# Designing a minibinder against a Paenibacillus dehydrogenase

The target is a dehydrogenase from Paenibacillus, possibly a single domain of it.

Target sequence: MKHSQPLPTARGIRRACSKELYRARKKLGGYIAADLVAKADELYYKKVLLNLPYIVENRSNRKLLADWFDANVCGDIAELWNVEPEALAKAFRDAFGG

Starting binder sequence: NSLSDKELLSLTRRGLLALGRRVRRAGKRAKKSARRIAREIYRALVMYAQSVAEEYGVSEDLRDEIFDIAISISNSFMAELEAEEAAEAAAQ

Predicted complex (target, then binder):
């Protein structure tokens, strides 16, 4: 019986980050240029990669992971997209389920 | 100086394995838990992978492949360390 799960692939992480931000963007509304979407995807991917063991360890705790996003990712993307950080944080929680 | 993608991946894999073994050895000498050693290996391998990607100016696809190799090797070390720890616990 295995006690820990292997870490996901980088390609899998990149796809998950893109899907999560897409769903959040749909909740947020408005228009965001394609290049700014791509930059946010890359930013989020890099932050997840650096913190991957923490994220995988807590994968069942969506509130904790949404808190992590709010504290560590949201501000940078909100600045990039020129949106209110609180609005993005809410959109992410609604889409992510945290 | 002009490495093919396959040559770079091969050299990178060997470097990652050597680094992982070195971090594991140091962690075992310091009597760290399997979980702590595995986290230190992960950190070291990801940082090494990042430095390779930056040094060689690789494409996005090749960068992801380099990180995949680092993650795969980290998973192998983690599984090995956890199995050794479980075997040691069972023998006590």
């Amino acid at each position: 019986m295995k006690h820990s799960q292997p870490l996901p692939t980088a390609r899998g992480i990149r796809r998950a980050c893109s899907k999560e931000l897409y769903r959040a963007r749909k909740k947020l509304g408005g228009y965001i240029a394609a290049d700014l979407v791509a930059k946010a995807d890359e930013l989020y991917y890099k932050k997840v990669l650096l913190n991957l063991p923490y994220i995988v360890e807590n994968r069942s705790n969506r509130k904790l992971l949404a808190d992590w996003f709010d504290a560590n990712v949201c501000g940078d993307i909100a600045e990039l997209w020129n949106v209110e950080p609180e609005a993005l944080a809410k959109a992410f929680r609604d889409a992510f389920g945290g | 100086n002009s490495l093919s993608d396959k040559e770079l991946l091969s050299l990178t894999r060997r470097g990652l394995l050597a680094l992982g073994r070195r971090v594991r050895r140091a962690g075992k000498r310091a009597k760290k838990s399997a979980r702590r050693i595995a986290r230190e290996i992960y950190r070291a391998l990801v940082m090494y992978a990042q430095s390779v990607a930056e040094e060689y100016g690789v494409s996005e696809d090749l960068r992801d492949e380099i990180f995949d190799i680092a993650i795969s090797i980290s998973n192998s070390f983690m599984a090995e360390l956890e199995a050794e720890e479980a075997a040691e616990a069972a023998a006590q």

Every structure and outcome here reflects how a prediction model sees the interface, and none comes from an experiment.

1. The first round changes E to R at position 60 and E to D at position 82, both in binder helix 3. Predicted binding is improved, and this becomes the parent sequence. The contacts do not explain why: R60 still lies against target R14, but a salt bridge has become a pairing of like charges. The shorter D82 keeps the hydrogen bond to target S4.

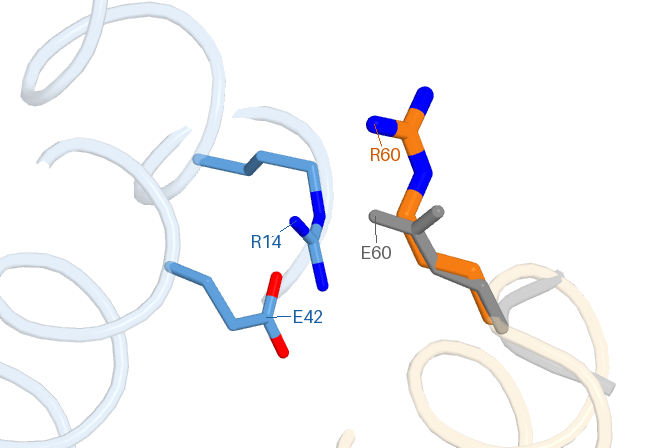
E to R at position 60, with the old side chain gray, the new one orange, and target R14 and E42 blue. In every panel, a dashed line is a polar contact in that particular model; only those that persist from model to model count as bonds in the text.

2. R to E at position 35, in helix 2, together with I to F at position 71, in helix 3, gives a large predicted loss. The salt bridge from R35 to target E57 gives way to two neighboring acids. F71 adds target I13, L49 and L52 to the L7 and A10 contacts, while binder N75 loses its hydrogen bond to the L7 backbone. Repulsion, the bulky ring or both could be responsible.

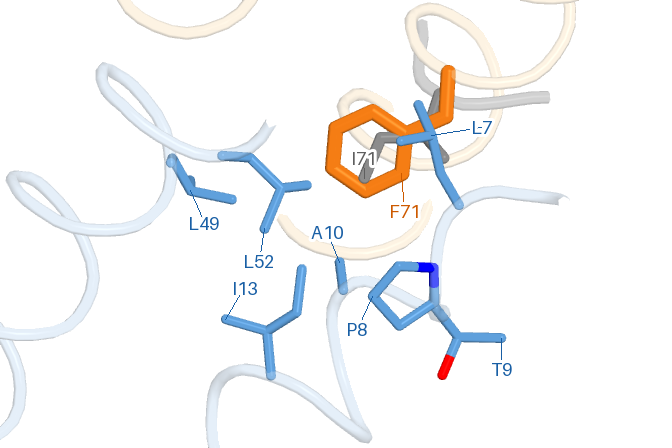
I to F at position 71, among target L7, A10, I13, L49 and L52.

3. With R to H at position 60 and D to L at position 82, the design is far less likely to bind, by the model. The parent's residues touch target R14 and S4, respectively, and leucine cannot make the side-chain hydrogen bond that D82 does. The variant cannot be placed reliably, so its contacts are unknown.

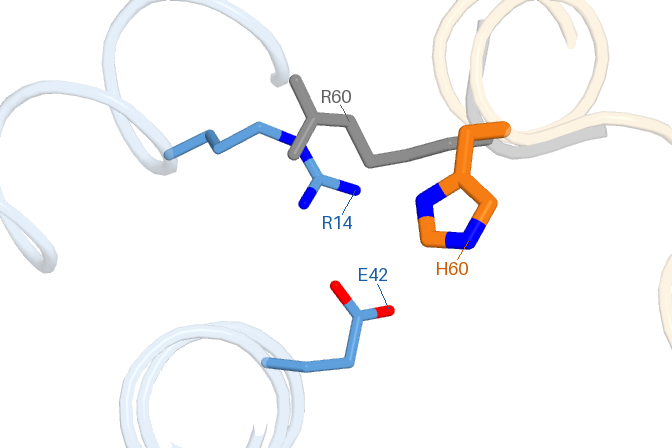
R to H at position 60, near target R14 and E42.

4. Changing D to S at position 68, in helix 3, and D to V at position 82 sharply reduces predicted binding. In the parent, D68 hydrogen bonds to the backbone of target A10, and D82 to target S4. Serine may be too short for the first bond and valine cannot form the second, but there is no dependable pose to check.

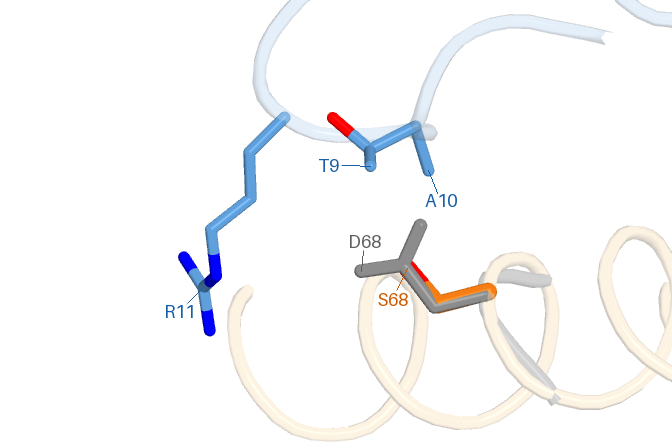
D to S at position 68, beside target T9, A10 and R11.

5. This round pairs R to D at position 39, in helix 2, with F to Q at position 67, in helix 3. The modelled interface deteriorates badly, leaving the binder's placement uncertain. In the parent, R39 grazes target E57 and F67 rests on target L49. An acid near E57 and a polar amide against leucine are both plausible liabilities.

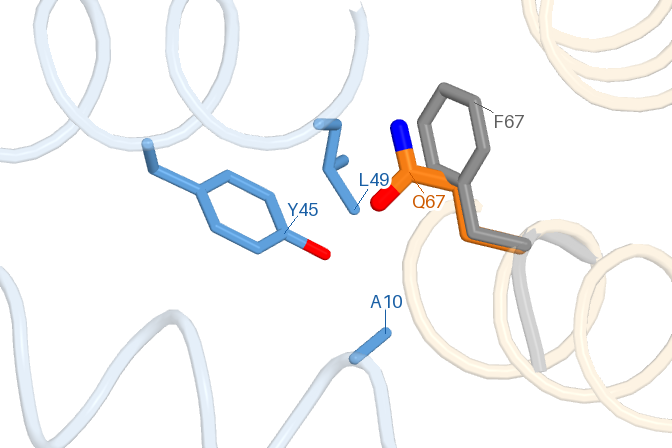
F to Q at position 67, overlaid on the parent's pose, with target A10, Y45 and L49.

6. A single mutation in helix 3, D to E at position 64, produces a large predicted loss. D64 forms a salt bridge with target R14 and a hydrogen bond with target Y45. E64 keeps that bridge and adds another to target R11, but lets go of Y45. In this background, the shorter acid's geometry seems to matter more than extra charge pairing.

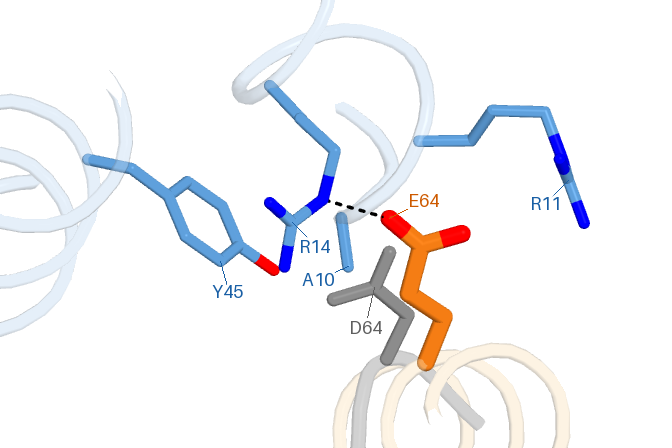
D to E at position 64, with target A10, R11, R14 and Y45.

7. R to K at position 35 leaves predicted binding essentially unchanged, and the parent sequence stays. Lysine preserves the salt bridge to target E57, which suggests that either positive side chain serves here.

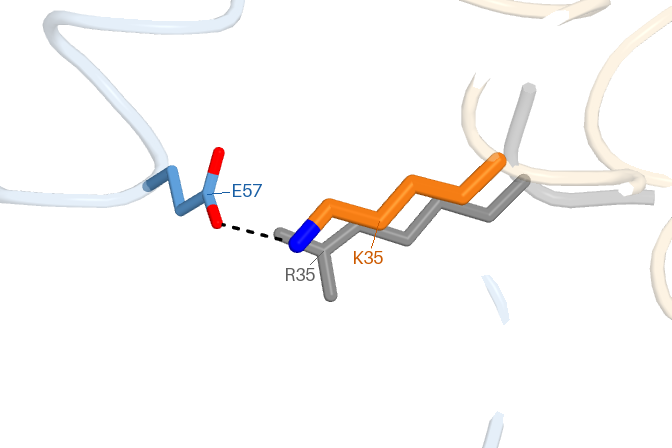
R to K at position 35, opposite target E57.

8. With Y to H at position 42, in helix 2, the binder is predicted to bind more tightly, and the mutation is kept. Histidine retains the hydrogen bond to the backbone of target L49 and the packing against L52 and P53, while giving up L7. Binder V46 now meets target L49 and L50, and binder F67 reaches target Y45. Perhaps the smaller ring lets these neighbors settle closer.

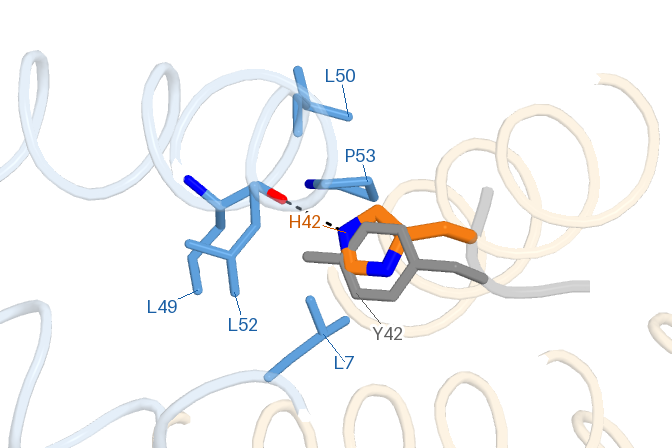
Y to H at position 42, with target L7, L49, L50, L52 and P53.

9. E to R at position 65, in helix 3, reduces predicted binding. Neither residue makes a lasting contact with the target, yet binder N75 loses its hydrogen bond to the backbone of target L7. The charge reversal presumably acts indirectly, by a route the contacts do not reveal.

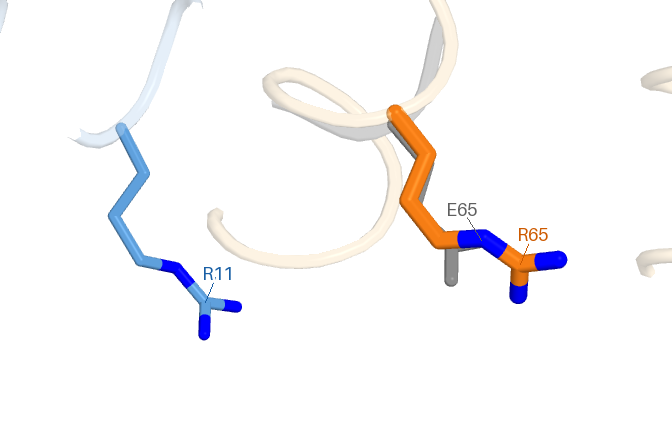
E to R at position 65, shown with target R11.

10. Three mutations come together: V to K at position 46, Q to L at position 50 and R to K at position 60. Predicted binding falls steeply, and no trustworthy pose emerges. In the parent's helix 2, V46 covers target L49 and L50 while Q50 brushes target K46; R60 lies against target R14. Putting a charge against the leucines is a likely cost, though the three effects cannot be separated.

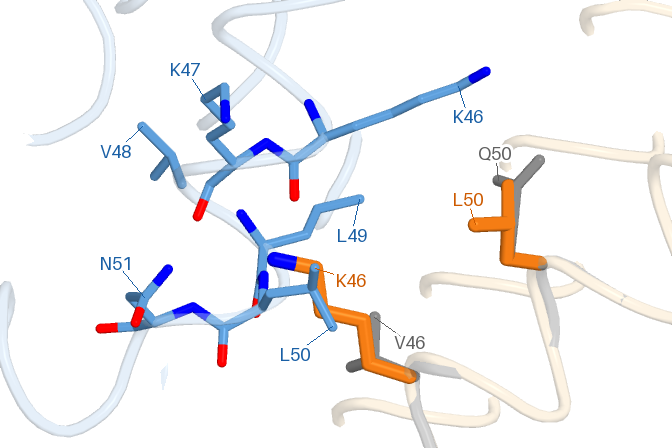
V to K at position 46 and Q to L at position 50, overlaid on the parent's pose, with target residues K46 through N51.

11. After R to K at position 63, in helix 3, and D to M at position 82, predicted binding is about the same, and neither is kept. K63 preserves the salt bridge to target E42, while sitting near the like charges of target R14 and K46. M82 gives up the hydrogen bonds to target S4, so these appear dispensable here. Binder I71 also trades target L7 and A10 for L52.

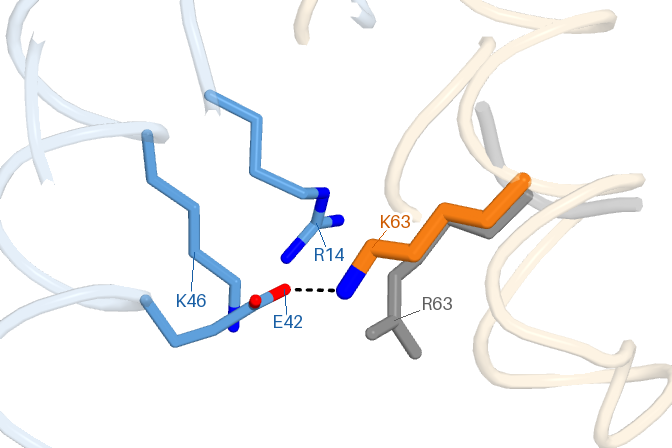
R to K at position 63, with target R14, E42 and K46.

12. Q to I at position 50 brings a predicted gain and joins the parent sequence. Where glutamine only skims target K46, isoleucine packs against both K46 and L50, probably because it suits the hydrocarbon stem of the lysine as well as the leucine. Binder E54 also gains a salt bridge to target K46, and binder I71 reaches target L52.

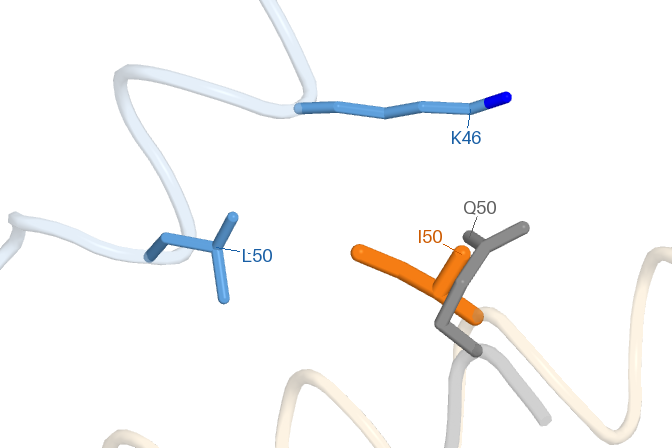
Q to I at position 50, beside target K46 and L50.

13. With H to F at position 42, the design is predicted to bind much more weakly. Phenylalanine touches target L7, L52 and P53, but has no donor to replace histidine's hydrogen bond to the L49 backbone. Tyrosine and histidine both make that bond, so its loss is the likely cause. Binder I50 also loses contact with target K46.

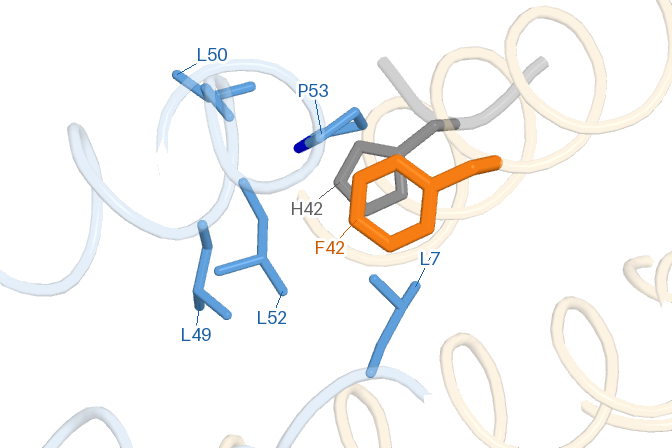
H to F at position 42, with target L7, L49, L52 and P53.

14. On changing D to Q at position 64, the modelled interface deteriorates sharply. The neutral amide hydrogen bonds to the backbone of target A10 and lies against A10 and R11, but both the R14 salt bridge and the Y45 hydrogen bond disappear. This arginine-rich part of the target appears to favor a negative charge at 64.

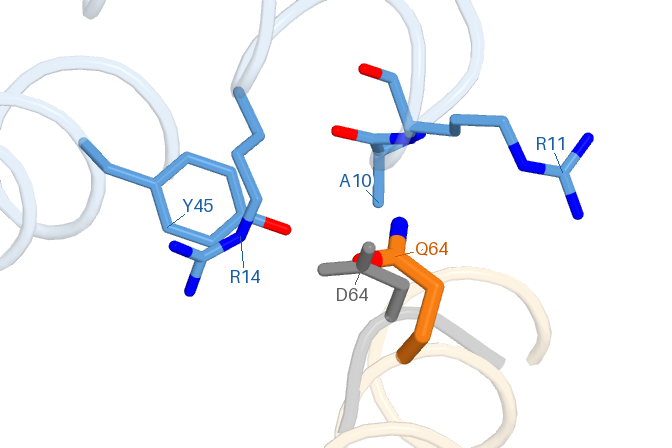
D to Q at position 64, with target A10, R11, R14 and Y45.

15. This round combines M to K at position 47, in helix 2, with D to E at position 64 and I to L at position 71. Predicted binding is improved, and all three carry forward. K47 lies on target L50 as methionine does. E64 keeps target R11 and the R14 salt bridge, gaining A10 and losing Y45. L71 adds target L49 to L52, and binder F67 picks up target A10. Since E64 alone is a large predicted loss in round 6, its effect seems to depend on its surroundings, and no single mutation can take the credit.

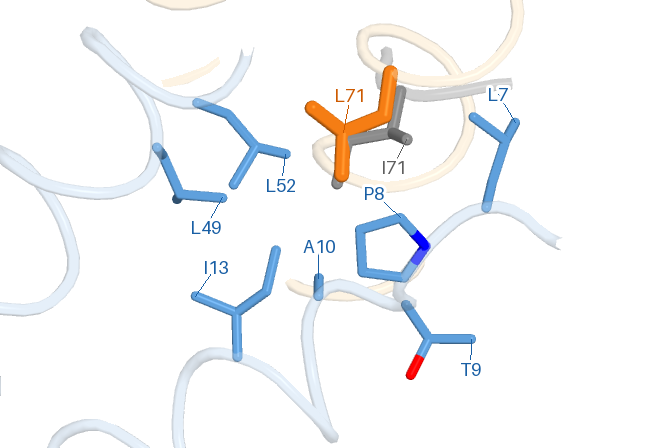
I to L at position 71, among target L7, A10, I13, L49 and L52.

16. H to T at position 42 plus I to Q at position 50 makes the design far less likely to bind, by the model. T42 touches target L7 and P53 but misses the L49 backbone hydrogen bond, and Q50 retains only a glancing contact with target K46. Binder F67 also loses target A10 and Y45. Rounds 12 and 13 suggest that both mutations contribute.

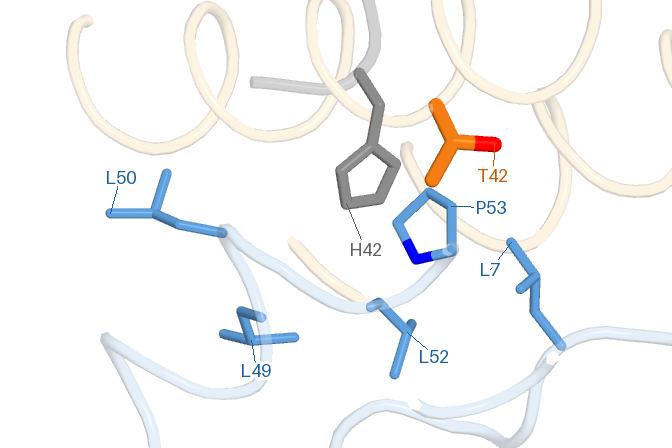
H to T at position 42, with target L7, L49, L52 and P53.

The best design is the one from round 15, which is predicted to bind far more tightly than the start and has a confidently modelled interface. It carries H42, K47, I50, R60, E64, L71 and D82.

Final binder sequence: NSLSDKELLSLTRRGLLALGRRVRRAGKRAKKSARRIAREIHRALVKYAISVAEEYGVSRDLREEIFDIALSISNSFMAELDAEEAAEAAAQ

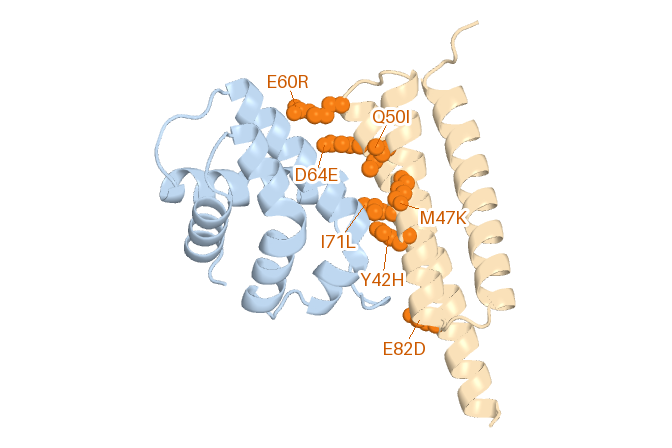
The final complex, with the target pale blue, the binder pale orange and side chains that differ from the start as orange spheres.

The predictions favor a binder that covers the target's hydrophobic patch at L49, L50 and L52, here with V46, F67 and L71, and sets a nonpolar residue such as I50 against target K46. At binder position 42 they favor a donor that reaches the backbone of target L49, with histidine the best of those tried.

Around that core, the favored design pairs charges: binder R35 and R39 with target E57, binder E54 with target K46, binder R63 with target E42, and an acid at 64 with target R14. Lysine appears acceptable at 35 and 63, and the better acid at 64 depends on the surrounding sequence. Binder D68 adds a hydrogen bond to the backbone of target A10.

The clearest things to avoid, by the model, are phenylalanine at 42, glutamine at 64 and, less severely, arginine at 65. Acids at 35 or 39, lysine at 46, glutamine at 67, serine at 68 and phenylalanine at 71 are also suspect, although each is seen only alongside other mutations.